Interviewer: The target is a DUF4262 domain-containing protein from Streptomyces: MDSITADSRIAAPAYSHEVRWIFDTDGSKPPFAYTVGLGARPGRPYELACAGLPAELACSVLNNAAEQLVTDRLDPAEGLELDDVLIGYTVRLRPVSDTSDFPGMCAPLGEQPPVWQVLWPDVRGRFPGDEDHRDDPHQPLL

The starting design is a 73-residue minibinder: NPFPNDSLVIEKTDDEIVVEFRDPRKGGAVIARVIKDPNDPNPKRPLLRVRGDGFTQKMFEFLLEVLLEIEAQ

This is the structural model for those sequences.
Amino acid sequence: MDSITADSRIAAPAYSHEVRWIFDTDGSKPPFAYTVGLGARPGRPYELACAGLPAELACSVLNNAAEQLVTDRLDPAEGLELDDVLIGYTVRLRPVSDTSDFPGMCAPLGEQPPVWQVLWPDVRGRFPGDEDHRDDPHQPLL
Amino acid sequence: NPFPNDSLVIEKTDDEIVVEFRDPRKGGAVIARVIKDPNDPNPKRPLLRVRGDGFTQKMFEFLLEVLLEIEAQ
Repeated sequence: MDSITADSRIAAPAYSHEVRWIFDTDGSKPPFAYTVGLGARPGRPYELACAGLPAELACSVLNNAAEQLVTDRLDPAEGLELDDVLIGYTVRLRPVSDTSDFPGMCAPLGEQPPVWQVLWPDVRGRFPGDEDHRDDPHQPLL
Repeated sequence: NPFPNDSLVIEKTDDEIVVEFRDPRKGGAVIARVIKDPNDPNPKRPLLRVRGDGFTQKMFEFLLEVLLEIEAQ
């Protein structure tokens, strides 16, 4: 008799969520990324997003932000800064009001969780909306 | 293909081209997936789905190159 290999025993990824990165192939629009599955965790009903980053950095930013929120026992809030996401810089959280661009984010829950954008700063540590912020490369507000 | 032979899976269905990078040492767990609907006019596709922390820029560039070559045929 063939043994039944448990379908869930394919090695699970280190994270329970995935990161989706949305881009166009000609680079004409800034890319963005968002998580799917963070909101399913008990007591942490939210997803994260970021914009204007290449795929590898976007994944690292979202994964590091999700991990710091858990490790430091923080809840997302407008203007919350996280210092374990980037080397030498903070990132800042911003609520996302229009979530229509996040396909599949609701599928696990059937409901749209709150979404927080992880803002990354310019070389002087300034964020979009701050005085003298340098928006190059461009960081869209989602 | 600069990656191990069994780490790349390409599936084409009636409406999708799916290109996956899998980790054979973790039972074929999907590291990255690019999905393209060849009939979808939405410029926000393709979609890259990533799990875990093993994803690299080289993996992204390779997956994108493969997808674009498939679409050019």

Where do they meet?

Designer: The binder's fourth strand pairs with a target strand running from E18 to D24. The binder's first helix and the loop before it lie against target W21 and F23 and the target helix bearing A55 and E56. All structures and outcomes here are computed predictions, with nothing measured.

Interviewer: Is binder F55Y a gain-of-affinity replacement?

Designer: No, it reduces predicted affinity, so the starting design remains the reference, meaning the best design so far. Binder F55 sits in a loop against target A55 and E56. With tyrosine, the binder cannot be placed reliably. The added hydroxyl may be hard to accommodate there.

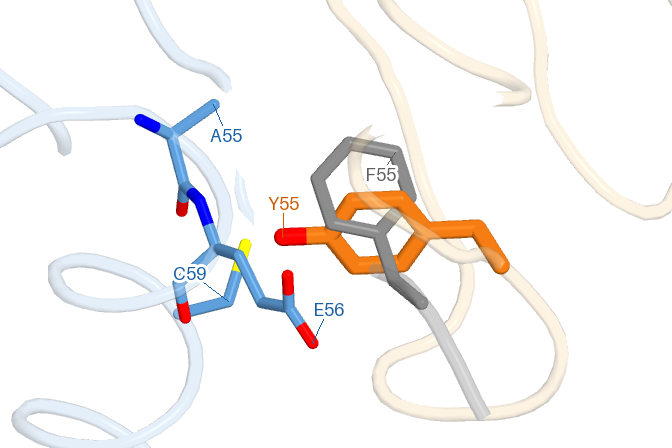
Binder F55Y near target A55, E56 and C59, with the old side chain gray, the new one orange and target residues blue. Each close-up shows one of several predicted models, with close polar atoms joined by dashes; only those that persist from model to model count as bonds in the text.

Interviewer: In terms of binding, is L48E an improvement or a regression?

Designer: A predicted regression. Binder L48, in the fourth strand, makes a backbone hydrogen bond with target W21 and rests against that residue. Glutamate leaves the binding mode uncertain, probably because a charge is a poor substitute for a nonpolar group beside tryptophan.

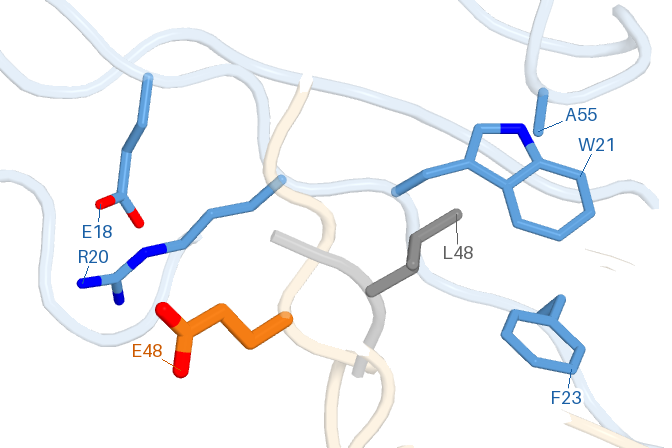
Binder L48E laid onto the earlier design's pose, with target E18, R20, W21, F23 and A55.

Interviewer: How would you characterise the impact of R45E on the bound state?

Designer: The modelled bound state is destabilised. Binder R45, early in the fourth strand, only grazes target F23 and D24. The variant has no dependable contacts to inspect, but glutamate could be repelled by that aspartate.

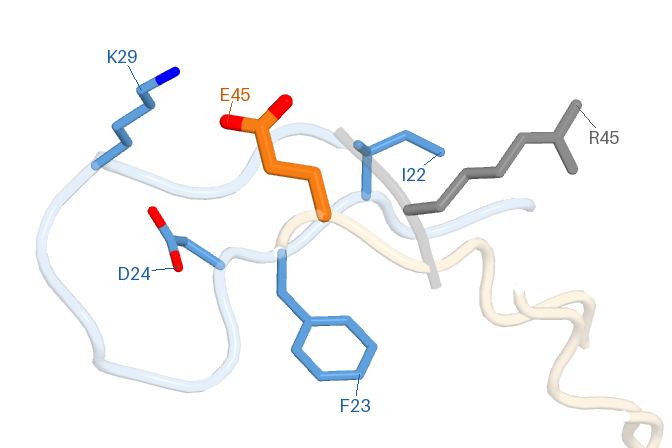
Binder R45E with target I22, F23, D24 and K29.

Interviewer: Does G52W retain, exceed or fall short of the reference's binding?

Designer: It falls short in the prediction. Binder G52 is a loop residue brushing target P13, Y15 and N63, and with tryptophan no clear docking emerges. The large ring may lack room, or the loop may need glycine's backbone freedom.

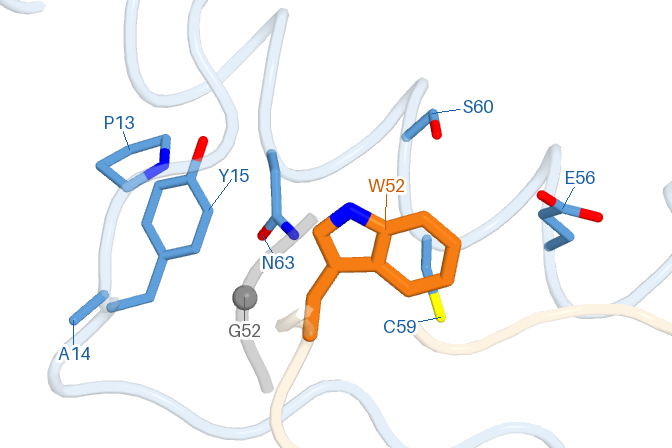
Binder G52W with nearby target residues including P13, Y15, C59 and N63.

Interviewer: Does the K26H variant hold onto the target as well as before?

Designer: Yes, it is expected to hold just as well. Neither side chain makes steady contact with the target from this binder loop. The starting design stays the reference.

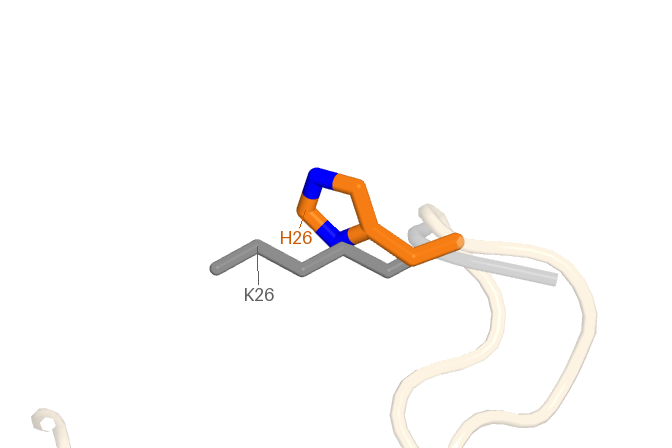
Binder K26H, with the old binder laid onto the new pose and no target residue close enough to draw.

Interviewer: Does D53R bring a gain in affinity?

Designer: Yes, predicted affinity improves, and this variant becomes the reference. Binder D53, in a loop, only skims target Y15. Arginine lies against that tyrosine, hydrogen bonds to it and to target N64, and forms a salt bridge with target E67. Its length and positive charge seem well suited to this polar patch. Elsewhere, binder R45 gains a salt bridge with target D24, while binder F55 loses its packing against target A55 and E56.

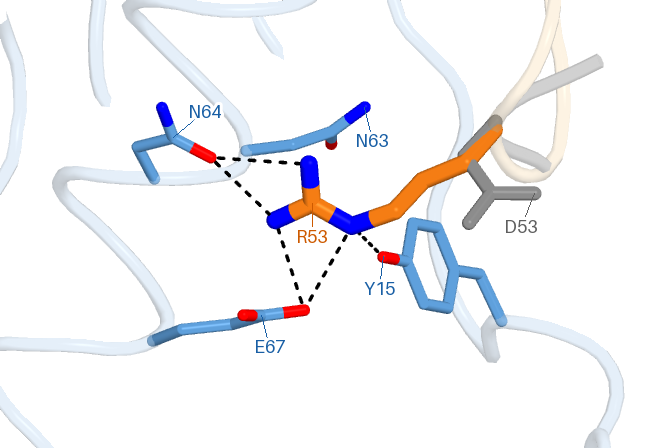
Binder D53R with target Y15, N63, N64 and E67.

Interviewer: Is L47F an improvement or a regression over that reference?

Designer: Neither; predicted binding is on par, and it is not kept. Both leucine and phenylalanine rest on target R20 and I22 from the fourth strand. Nearby contacts shift, with binder P46 gaining a backbone hydrogen bond to target F23 and losing its packing against target T25, but the larger ring brings no net benefit.

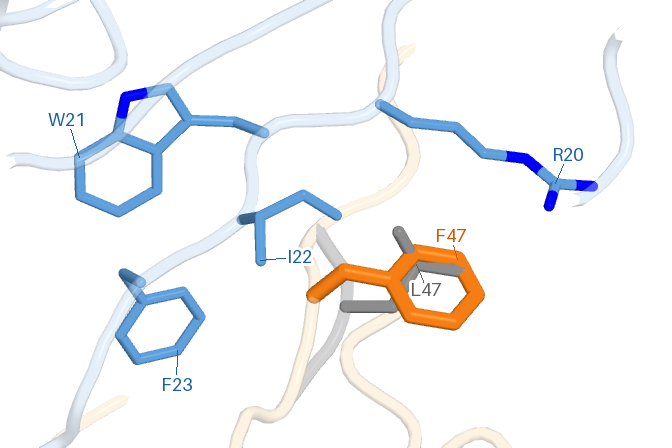
Binder L47F with target R20, W21, I22 and F23.

Interviewer: What does T56H do to the bound state?

Designer: It is predicted to destabilise it greatly. Binder T56 has only marginal contact with target E56, and the variant yields no trustworthy placement. The contacts do not explain so large a loss. Threonine just before a helix often caps it, so the cause might lie in the binder's own fold.

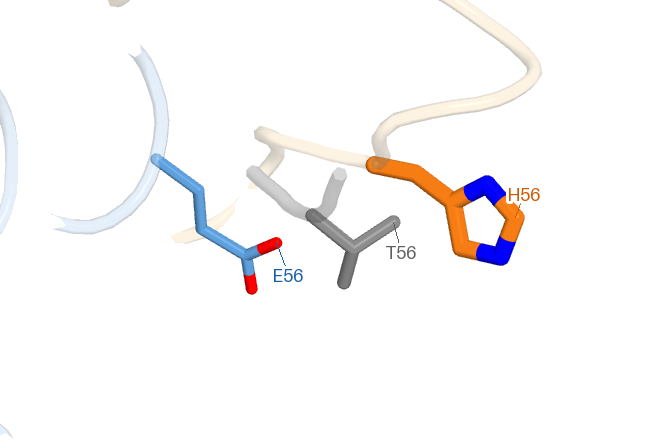
Binder T56H with target E56.

Interviewer: Does P46L match, exceed or fall short of the reference?

Designer: It exceeds it in predicted binding and is carried forward with D53R. Leucine keeps proline's packing against target F23 and T25 and adds a backbone hydrogen bond with target F23. Proline constrains the backbone and has no amide hydrogen, so removing it plausibly lets the fourth strand pair more regularly.

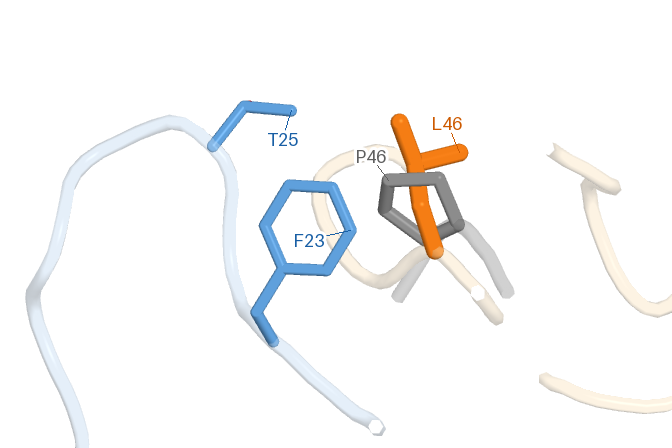
Binder P46L with target F23 and T25.

Interviewer: With Q57R, does the binder hold on as well as before?

Designer: Yes, just as well by the prediction, so the reference stands. Binder Q57, in the first helix, has a backbone-mediated hydrogen bond to target E56. Arginine instead lies against that glutamate and forms a salt bridge, while binder F55 and F60 gain contact with target E56 and A55, respectively. Salt bridges can add little when water competes for both charges, which may apply here.

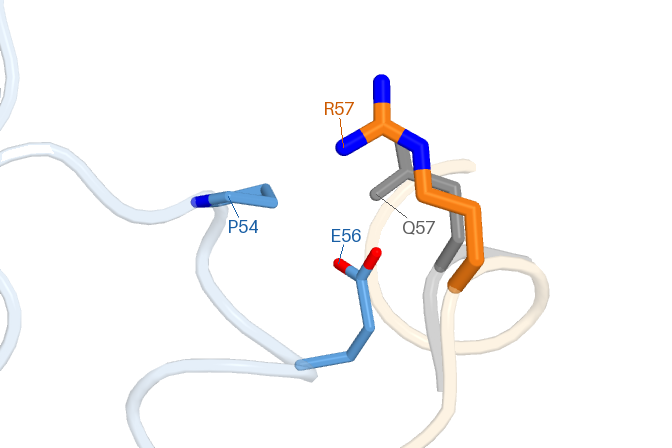
Binder Q57R with target P54 and E56.

Interviewer: Is R45D a gain-of-affinity replacement?

Designer: No, it lowers computed affinity. In the reference, binder R45 leans on target I22 and forms a salt bridge with target D24, despite the like charge of target K29 nearby. Aspartate pairs with that lysine instead, and binder K44 and L46 lose their contacts with target T25. The new charge pair apparently cannot repay those losses.

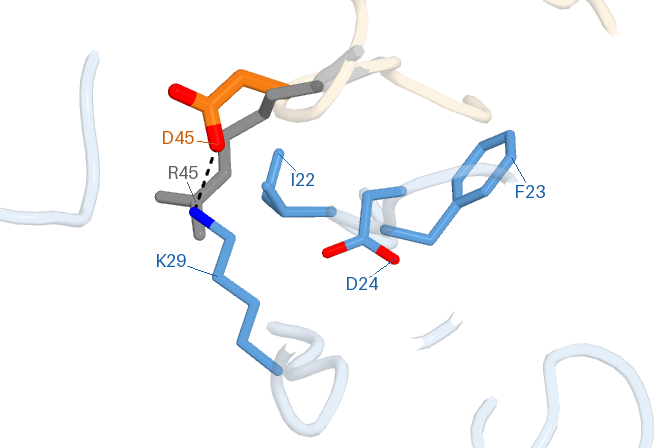
Binder R45D with target I22, F23, D24 and K29.

Interviewer: Is L48K an improvement or a regression for binding?

Designer: A large predicted regression. Leucine's packing and backbone bond with target W21 give way to a complex too uncertain to interpret. Since both glutamate and lysine do worse here, the position probably needs a hydrophobic side chain.

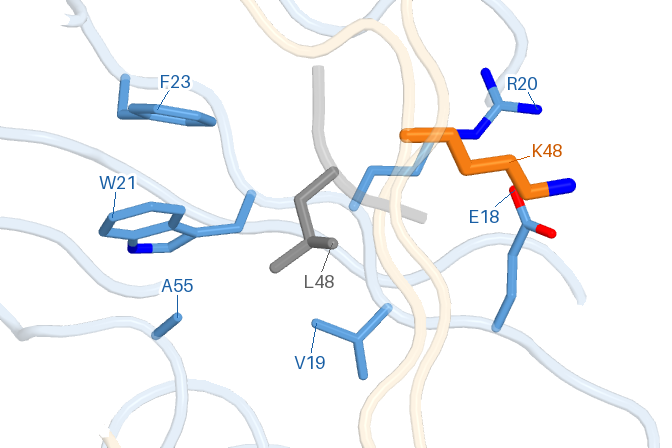
Binder L48K laid onto the earlier design's pose, with target E18, V19, R20, W21, F23 and A55.

Interviewer: How does V50G affect the bound state?

Designer: The computed bound state is strongly destabilised. Binder V50 pairs its backbone with target V19 and nestles against target C59. With glycine, the binder finds no well-defined position. Losing the side chain likely costs both that packing and valine's preference for a strand conformation.

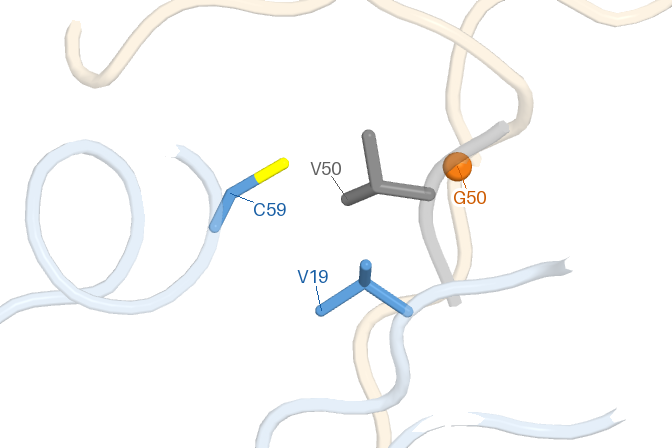
Binder V50G with target V19 and C59.

Interviewer: Does R45L retain, exceed or fall short of the reference's binding?

Designer: It is predicted to fall far short. Leucine touches target I22 and D24 but cannot form arginine's salt bridge, and binder K44 loses a hydrogen bond to target T25. Repulsion alone therefore seems insufficient to explain the trials at this position. Arginine's reach and positive charge probably contribute something that neither acid nor leucine supplies.

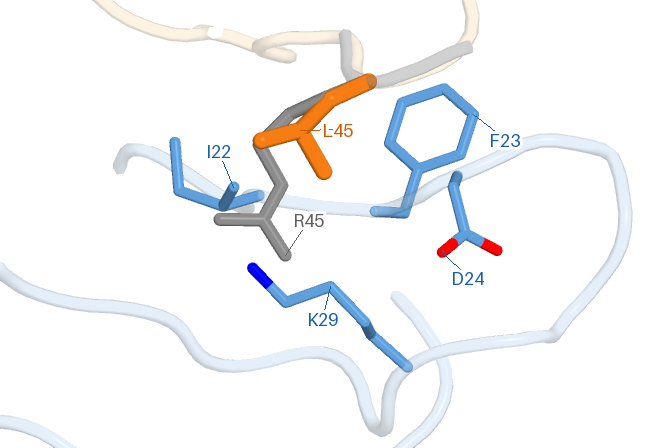
Binder R45L with target I22, F23, D24 and K29.

Interviewer: Does the R49E variant hold on as well as the reference?

Designer: Yes, equally well in the model, and the reference is unchanged. From the fourth strand, binder R49 forms a salt bridge with target E18 but sits near the positive target R20. Glutamate reverses this, pairing with the arginine while facing the acid. Each has an attraction and a repulsion, which may be why they tie.

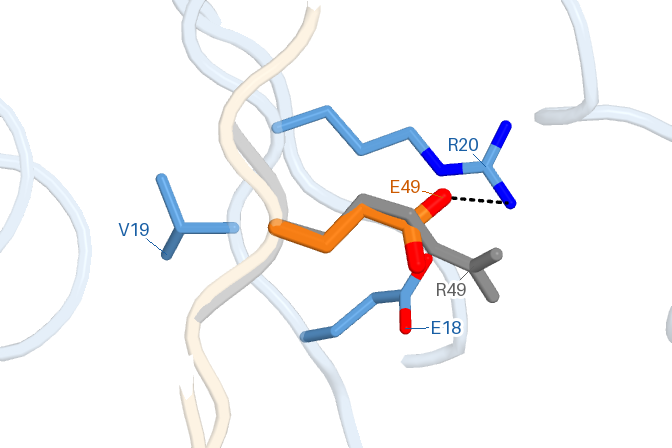
Binder R49E with target E18, V19 and R20.

Interviewer: Does V34L bring a gain in affinity?

Designer: Yes, predicted affinity improves greatly, and it joins D53R+P46L in the reference. Binder V34, in the third strand, has no consistent target contact. The longer leucine reaches target F23, which binder L46 and F60 also touch, plausibly filling out a hydrophobic cluster around the ring. Binder N42 also gains a hydrogen bond to target D24.

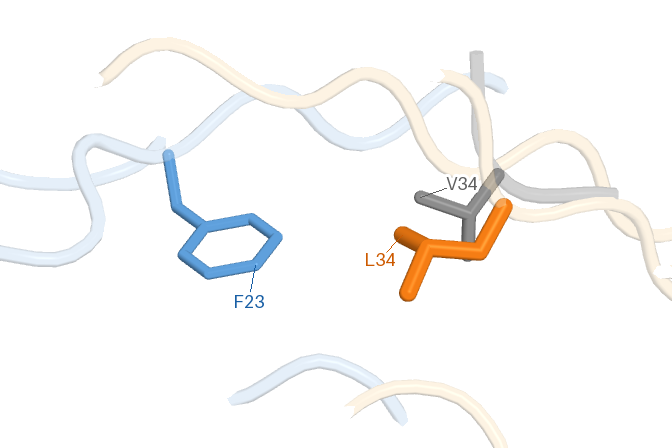
Binder V34L with target F23.

Interviewer: In binding terms, is P38L an improvement or a regression?

Designer: A predicted improvement, and it is carried forward. Neither residue steadily touches the target from this binder loop, and the only contact change is that binder L64 stops packing against target F23. The contacts leave this gain unexplained.

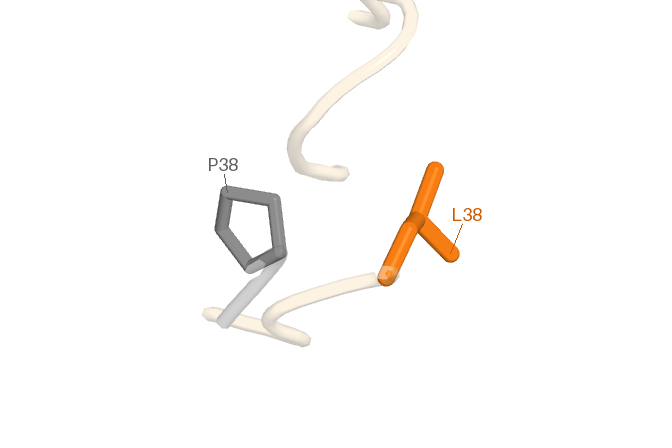
Binder P38L, with no target residue close enough to draw.

Interviewer: How would you characterise the effect of R51G on the bound state?

Designer: Its predicted stability is essentially unaltered, so arginine stays. Binder R51, in the fourth strand, hydrogen bonds to the backbone of target S16 and lies against target E18. Glycine instead makes a backbone bond with target Y15. Binder F55 gains packing against target A55, E56 and C59, while binder R53 loses packing against target N63 and its hydrogen bond to target N64. These changes appear to cancel.

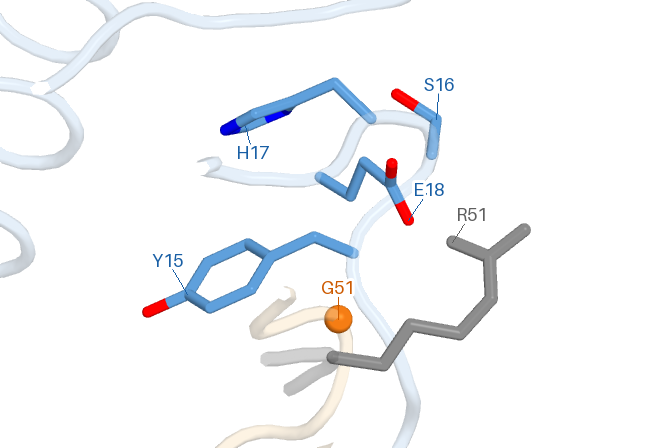
Binder R51G with target Y15, S16, H17 and E18.

Interviewer: Does L46K retain, exceed or fall short of the reference's binding?

Designer: It retains it in the prediction and is not adopted. Lysine preserves leucine's backbone bond with target F23 and its packing against target F23 and T25, while binder L64 regains contact with that phenylalanine. This suggests the earlier gain here owes more to removing proline than to leucine in particular.

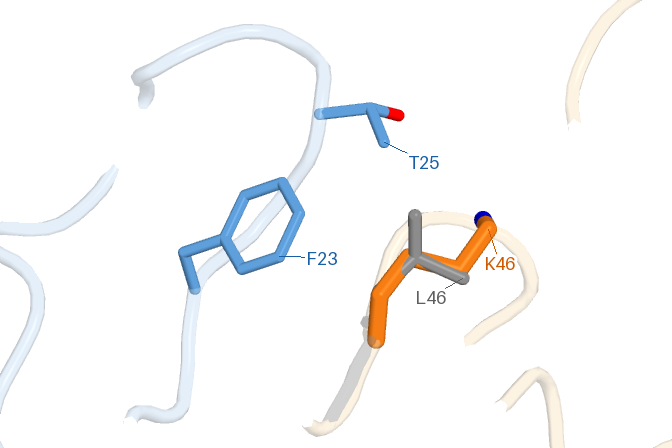
Binder L46K with target F23 and T25.

Interviewer: Which design ranks best overall?

Designer: The V34L+P38L+P46L+D53R variant, which is predicted to bind far better than the start: NPFPNDSLVIEKTDDEIVVEFRDPRKGGAVIARLIKDLNDPNPKRLLLRVRGRGFTQKMFEFLLEVLLEIEAQ

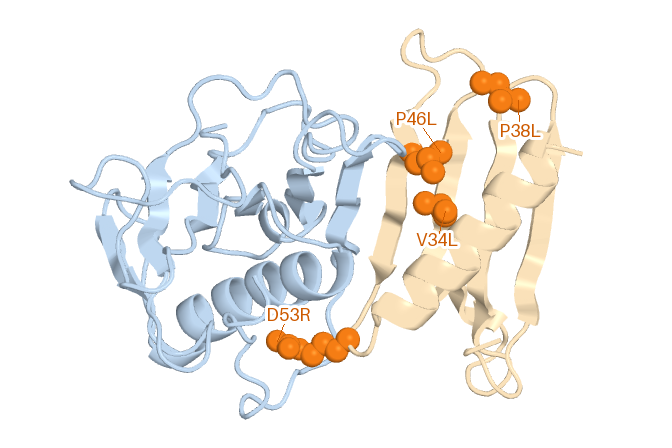
The whole final complex, with the target pale blue, the binder pale orange and the side chains that differ from the start as orange spheres.

Interviewer: What does this target want from a binder?

Designer: The predictions favor a strand whose backbone at binder positions 44, 46, 48 and 50 pairs with target T25, F23, W21 and V19, respectively. Nonpolar packing supports it, with binder L48 on target W21, binder V50 on target C59, binder L34 on target F23, and binder F60 against both aromatic residues. Arginine is favored at either end, with binder R45 reaching target D24 and binder R53 reaching target Y15, N64 and E67. Leucine is also preferred to proline at binder position 38, for unclear reasons.

There is latitude in the binder for leucine or lysine at 46, leucine or phenylalanine at 47, either charge at 49, arginine or glycine at 51, and glutamine or arginine at 57. The predictions argue against an acid or leucine at 45, proline at 46, a charge at 48 and glycine at 50. In the loop before the helix, they favor keeping binder G52, F55 and T56 over the larger replacements tried.